Nanobody substitutions against a bacterial DUF433 protein

A tyrosine at the end of a helix presents its ring at this site on a bacterial DUF433 domain-containing protein, with a methionine, several acidic residues and another tyrosine nearby. The binder is a nanobody (VHH). All structures and binding effects described here are computed predictions, not experimental measurements.

Target sequence: MAANRISRNPAILGGKPCITGTRIPVTTILEMLEDGLFFDDIVRDYYPQLSAADIKACLEYAKTVADDV

Starting nanobody: QVQLVESGGGLVQAGGSLRLSCAASGSTSGVINYGWYRQAPGKQRELVAAIYSDGGIDYGDFVKGRFTISRGNAKNTVYLQMNSLSVEDTAVYYCAAIRRPRSGRLLGYWGQGTQVTVSS

Modelled complex:
Amino acid sequence: MAANRISRNPAILGGKPCITGTRIPVTTILEMLEDGLFFDDIVRDYYPQLSAADIKACLEYAKTVADDV
Amino acid sequence: QVQLVESGGGLVQAGGSLRLSCAASGSTSGVINYGWYRQAPGKQRELVAAIYSDGGIDYGDFVKGRFTISRGNAKNTVYLQMNSLSVEDTAVYYCAAIRRPRSGRLLGYWGQGTQVTVSS
């Protein structure tokens, strides 16, 4: 089974969705995107450990939540 | 404005230890995490360790228990204790911080780096 790039762990930030293997919340990435940063800006200037796929996963998570009416 | 100054780098034999320090000054309230990153010639910058405001810690996979990130009692200093060093650990080590100001965008800050050289 492919690794899930977004996960919740009650011991990490009270279960907030985070990029798997990190304590970086999805919402932090969404804030950076909202502020006009491109994927490359986020990786270069903030979180070099992340990949474009990790940032894309944050958007996919948000799309899933938005579709859940 | 946050200024980050690294120190403690140098030349060390394989198997040895070094302790890096990062002094943070300026408007350090609202920092959500500090981190140590490294970059060897011809390689991309990679996470060594991150410490978050809730006390949580992430390490790069290559660390394998050899390094420890910590904060000083005054909270404006971040340390990286590096043990069991090998030639592959040779790199410039950078301190980094991400700050959430009271208003406005998240801000990223980087120090100028300190060289660590491990000889065989």

Residues are numbered sequentially along each chain, not by an antibody scheme. At the start, the nanobody's CDR3 loop meets target Glu31, Met32, Asp35, Tyr46 and Tyr47. CDR2 lies against target Leu13, Thr22 and Arg23, CDR1 reaches Tyr47, and the framework covers Asp45, Pro48 and Gln49. Each nanobody variant is made from the working design, the best so far, and compared with it.

Q: What happens on changing arginine 105 to serine in CDR3?

A: The substitution is predicted to be harmless but brings no gain, so the working design stays. Arg105 rests against target Asp35 and hydrogen-bonds to its backbone. Serine also touches Asp35 and hydrogen-bonds to it, which may explain the even trade.

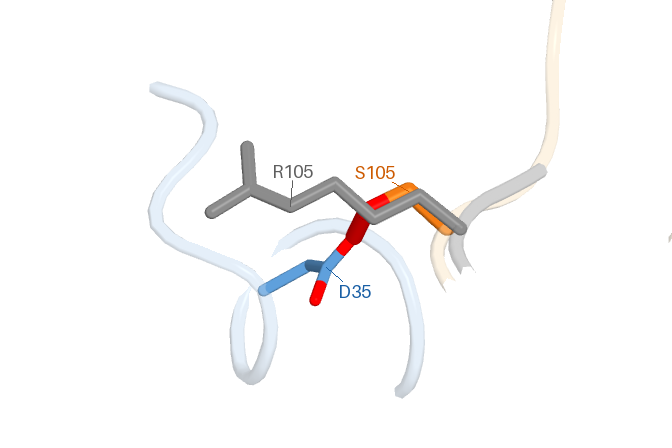
Arginine 105 to serine, with the old side chain in gray, the new one in orange and target Asp35 in blue. Dashes in these pictures mark polar contacts in a single prediction; the text goes by what most predictions agree on, which may be fewer bonds.

Q: What does tyrosine 52 to phenylalanine do in CDR2?

A: It is expected to enhance affinity, and this variant becomes the working design. Tyr52 lies against target Arg23, while Phe52 keeps that contact and adds Ile24. Only a hydroxyl is removed, so the plain ring probably settles more easily beside the nonpolar isoleucine.

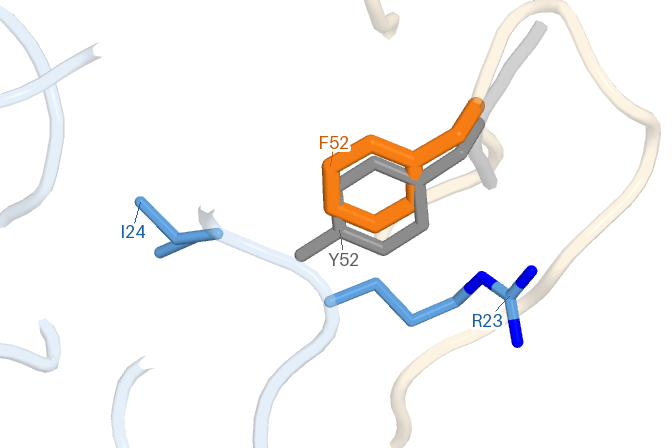
Tyrosine 52 to phenylalanine, with target Arg23 and Ile24.

Q: How does glycine 56 to tyrosine fare in CDR2?

A: This is computed to be strongly unfavorable, and glycine stays. Gly56 only grazes target Arg23, and the variant has no reliably modelled binding arrangement. So slight a contact does not explain the loss. The loop may depend on glycine's backbone freedom or its lack of a side chain.

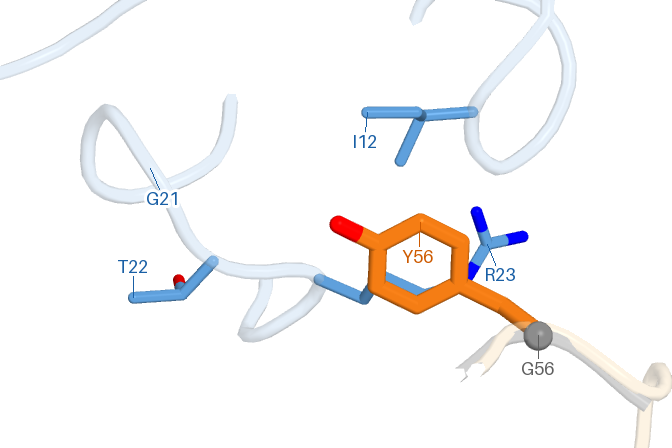
Glycine 56 to tyrosine, laid onto the earlier design's pose, with target Ile12, Gly21, Thr22 and Arg23.

Q: What follows from asparagine 33 to glutamate in CDR1?

A: Predicted affinity is about the same, and Asn33 is retained. Both side chains hydrogen-bond to target Tyr47, and the longer glutamate also leans against it. The preserved bond may be what matters, since the added contact brings no clear benefit.

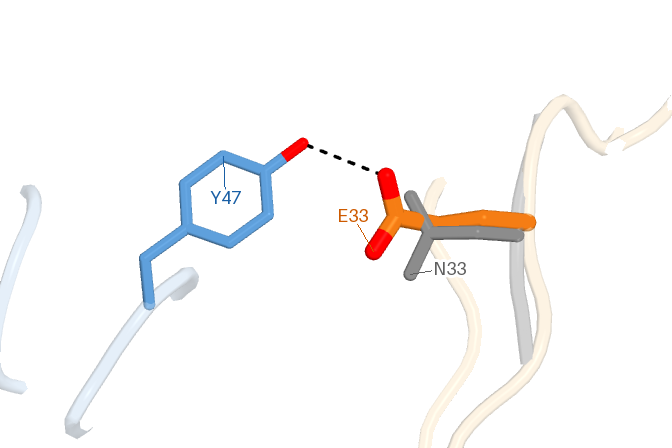
Asparagine 33 to glutamate, with target Tyr47.

Q: What is the effect of leucine 106 to glutamate in CDR3?

A: It is expected to reduce affinity sharply and is set aside. Leu106 lies against target Glu31 and Met32, and its backbone hydrogen-bonds to Tyr46. The variant cannot be placed with confidence. Glutamate plausibly spoils the nonpolar packing while bringing a negative charge close to Glu31.

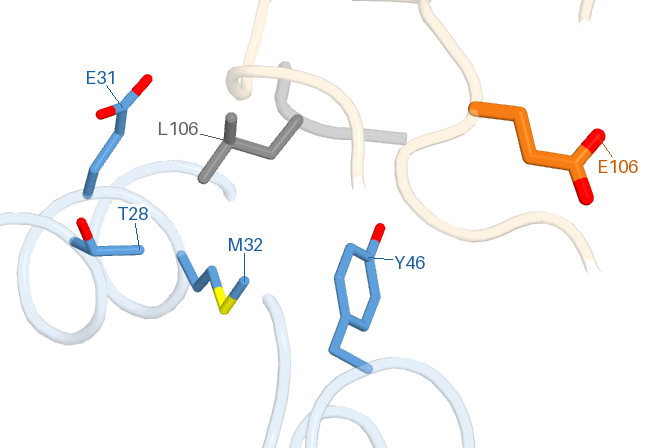
Leucine 106 to glutamate, laid onto the earlier design's pose, with target Thr28, Glu31, Met32 and Tyr46.

Q: What about arginine 105 to alanine?

A: The change is computed to be neutral, and Arg105 remains. In the working design the arginine simply rests on target Asp35, and alanine does likewise. Together with the serine variant, this suggests that neither length nor positive charge matters much here.

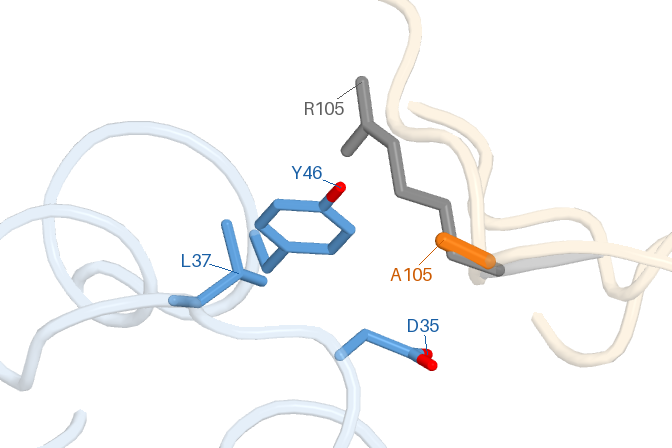
Arginine 105 to alanine, with target Asp35, Leu37 and Tyr46.

Q: How does glycine 108 to alanine fare in CDR3?

A: It is predicted to be helpful, and Ala108 joins Phe52 in the working design. Glycine scarcely reaches target Asp45 and Tyr46, whereas alanine sits against Tyr46. The added methyl group probably fills a small gap beside the ring.

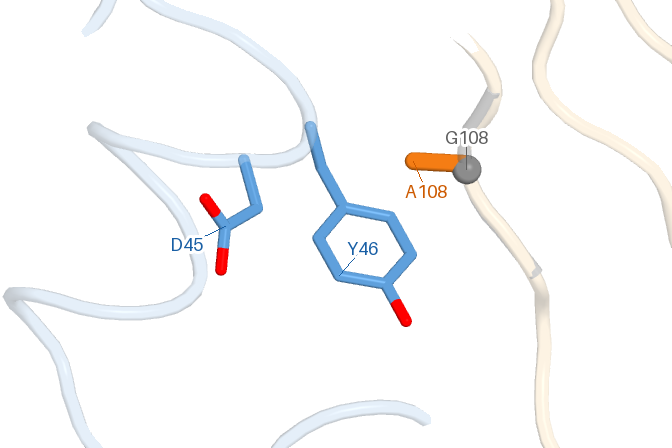
Glycine 108 to alanine, with target Asp45 and Tyr46.

Q: What comes of phenylalanine 52 to tyrosine, the starting residue?

A: The reversal is computed to be unfavorable, so Phe52 stays. Tyrosine holds on to target Arg23 but loses Ile24. This mirrors the earlier comparison and supports a preference for a ring without the hydroxyl, with or without Ala108.

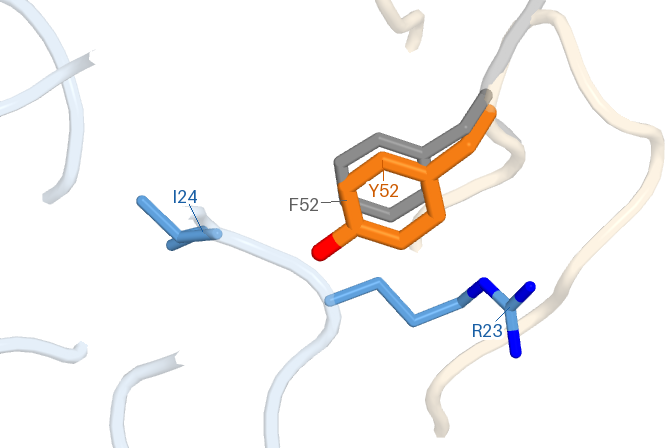
Phenylalanine 52 to tyrosine, with target Arg23 and Ile24.

Q: What does aspartate 58 to tryptophan do in CDR2?

A: It is predicted to be very harmful and is dropped. Asp58 fits against target Thr22 and Arg23 and hydrogen-bonds to the Arg23 backbone. No dependable complex emerges with tryptophan. Its large ring cannot accept a hydrogen bond as a carboxylate does, and it may also crowd this target loop.

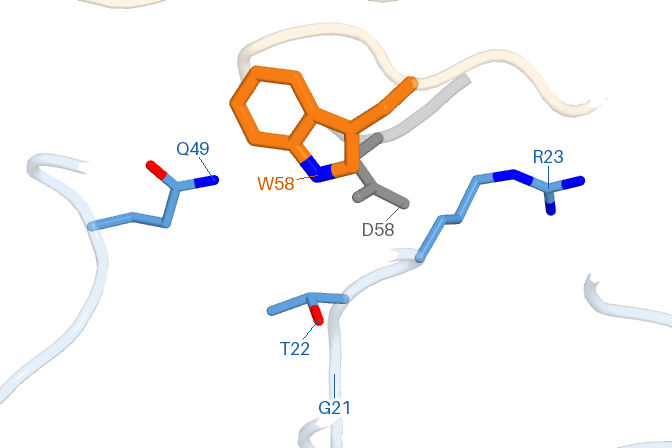
Aspartate 58 to tryptophan, with target Gly21, Thr22, Arg23 and Gln49.

Q: What happens on changing glycine 56 to serine?

A: Serine is expected to reduce affinity greatly, so Gly56 is kept. The faint contact with target Arg23 gives way to an uncertain placement of the whole nanobody. Since serine is small, bulk alone is an unlikely cause, and a backbone shape that favors glycine becomes more plausible.

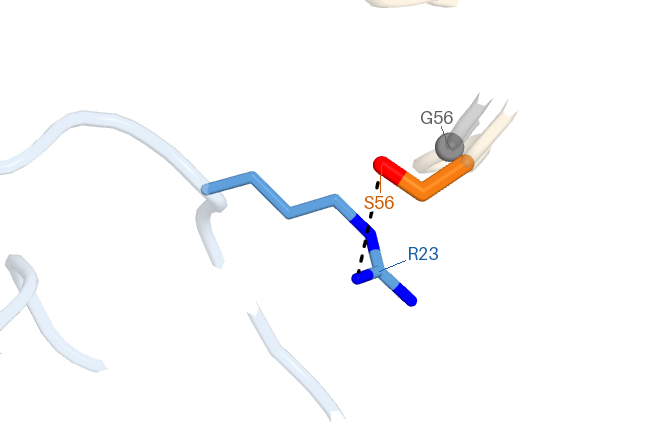
Glycine 56 to serine, with target Arg23.

Q: What follows from leucine 106 to glycine?

A: The result is computed to be highly unfavorable, and leucine stays. Glycine removes the side chain that meets target Glu31 and Met32, and the modelled complex becomes unreliable. It could in principle keep the backbone bond to Tyr46, so lost packing or a looser loop is the likelier cause.

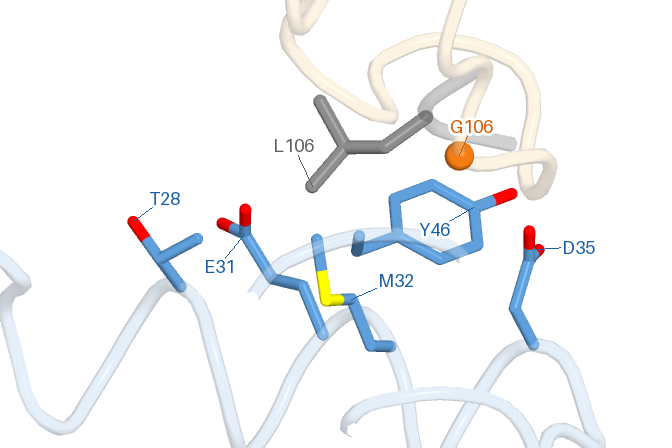
Leucine 106 to glycine, with target Thr28, Glu31, Met32, Asp35 and Tyr46.

Q: What is the effect of alanine 108 to phenylalanine?

A: This substitution is predicted to be severely harmful, and Ala108 remains. Alanine sits against target Tyr46, but with phenylalanine no trustworthy fit is found. A space that suits a methyl group is probably too tight for a whole ring.

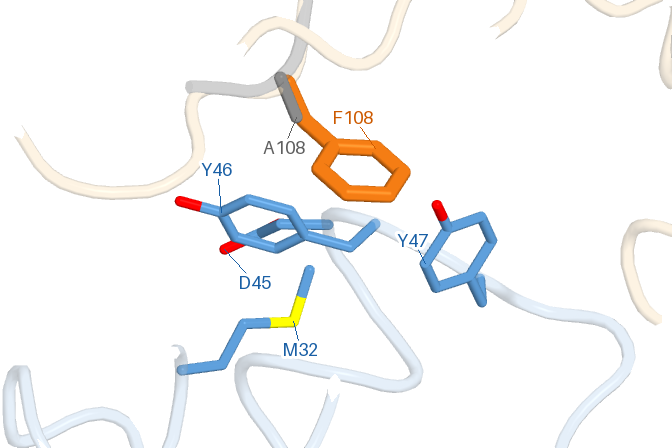
Alanine 108 to phenylalanine, laid onto the earlier design's pose, with target Met32, Asp45, Tyr46 and Tyr47.

Q: What about glycine 56 to glutamine?

A: It is computed to be strongly unfavorable and is not carried forward. Glycine just brushes target Arg23, and the variant's position on the target is unresolved. Aromatic, small and flexible polar replacements all fare badly, which points to a need for glycine itself.

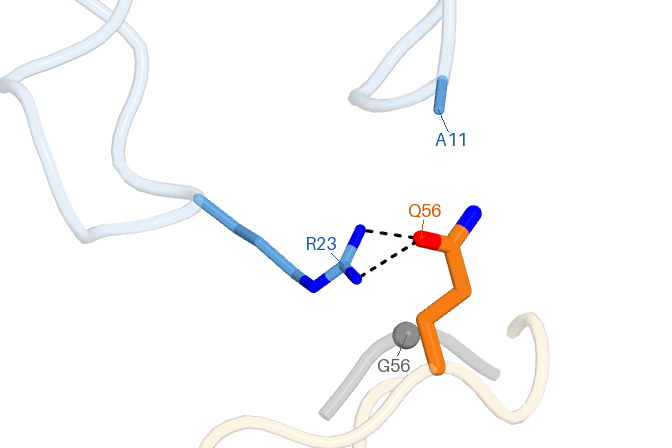
Glycine 56 to glutamine, with target Ala11 and Arg23.

Q: How does leucine 106 to asparagine fare?

A: Asparagine is expected to reduce affinity steeply, and the working design is unchanged. Leucine covers target Glu31 and Met32, while the variant yields no convincing interface. Asparagine is uncharged and near leucine in size, so its polarity is the likely problem.

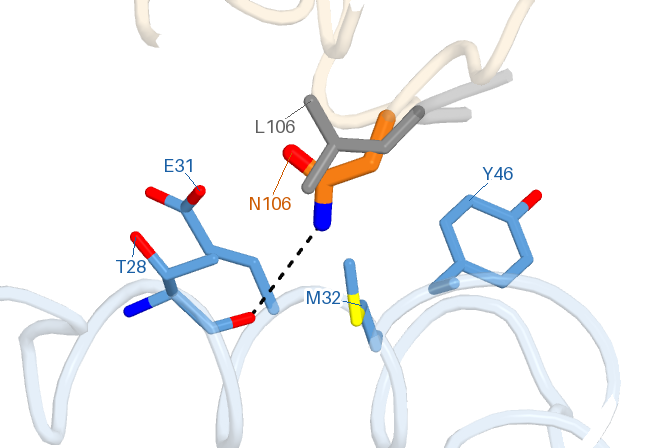
Leucine 106 to asparagine, with target Thr28, Glu31, Met32 and Tyr46.

Q: What does asparagine 33 to phenylalanine do?

A: The substitution is predicted to be very harmful, so Asn33 stays. Asparagine hydrogen-bonds to target Tyr47, whereas the variant's binding arrangement is left in doubt. Unlike the tolerated glutamate, phenylalanine has no polar group to keep that bond, and its rigid ring may also fit poorly.

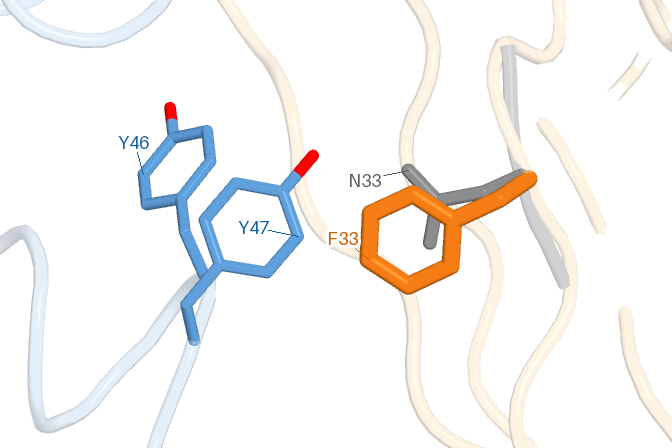
Asparagine 33 to phenylalanine, laid onto the earlier design's pose, with target Tyr46 and Tyr47.

Q: What comes of leucine 106 to phenylalanine?

A: It is computed to be favorable, and Phe106 enters the working design. Phenylalanine keeps the contacts with target Glu31 and Met32 and extends its packing to Thr28 and Tyr46. Its backbone still hydrogen-bonds to Tyr46 and now bonds to Asp35 too. The broad nonpolar ring seems to cover this helical surface more fully than leucine does.

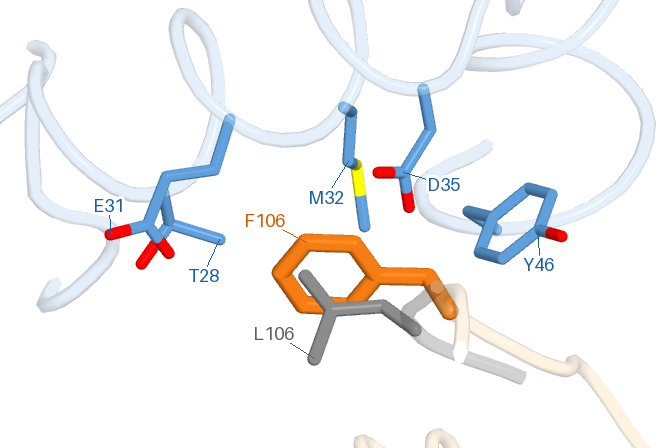
Leucine 106 to phenylalanine, with target Thr28, Glu31, Met32, Asp35 and Tyr46.

Q: What follows from leucine 107 to tryptophan in CDR3?

A: Affinity is expected to stay about the same, and Leu107 is retained. Both side chains make only glancing contact with target Tyr46. This position probably faces away from the interface, where a larger ring has little to gain or disturb.

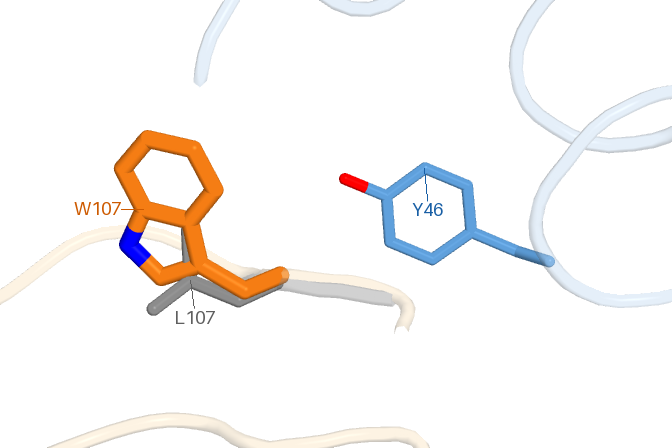
Leucine 107 to tryptophan, with target Tyr46.

The best design overall carries three substitutions: tyrosine 52 to phenylalanine, leucine 106 to phenylalanine and glycine 108 to alanine. Together they are expected to enhance affinity greatly over the starting nanobody, and the interface is modelled with confidence.

Final nanobody: QVQLVESGGGLVQAGGSLRLSCAASGSTSGVINYGWYRQAPGKQRELVAAIFSDGGIDYGDFVKGRFTISRGNAKNTVYLQMNSLSVEDTAVYYCAAIRRPRSGRFLAYWGQGTQVTVSS

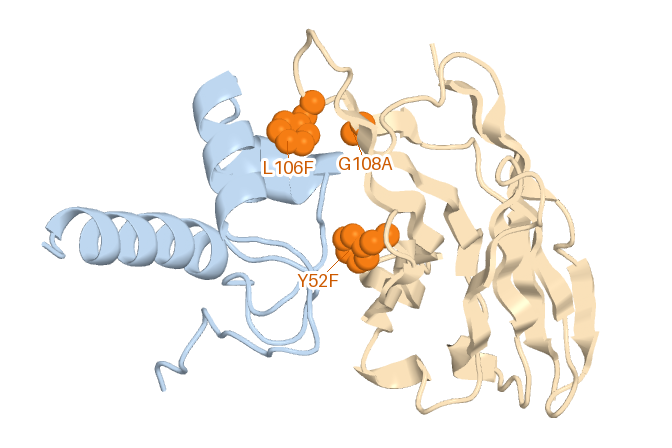
The whole final complex, with the target in pale blue, the nanobody in pale orange and the side chains that differ from the start as orange spheres.

The predictions favor a binder that brings well-sized nonpolar side chains to two patches of this target. On the helical surface around target Met32 and Tyr46, nanobody position 106 needs a large hydrophobic residue, with phenylalanine the best of those tried, while position 108 suits a small alanine. At the loop bearing target Arg23 and Ile24, position 52 does better with phenylalanine than with tyrosine.

Around these patches, the predictions favor keeping nanobody Gly56, Asp58 with its bond to the target Arg23 backbone, and a side chain at position 33 that can hydrogen-bond to target Tyr47. The final model also has salt bridges from nanobody Asp54 to target Arg23 and from nanobody Arg100 to target Glu31 and Asp35. Nanobody Ile98 lies against the two target tyrosines, and framework Tyr37, Leu47 and Trp110 cover target Asp45, Pro48 and Gln49. No variant tests these six positions, so their importance is unknown.

Positions 105 and 107 appear tolerant, though the substitutions tried there gain nothing. The changes predicted to be most harmful are replacing Gly56, putting glycine or a polar residue at 106, and adding a bulky aromatic ring at 33, 58 or 108.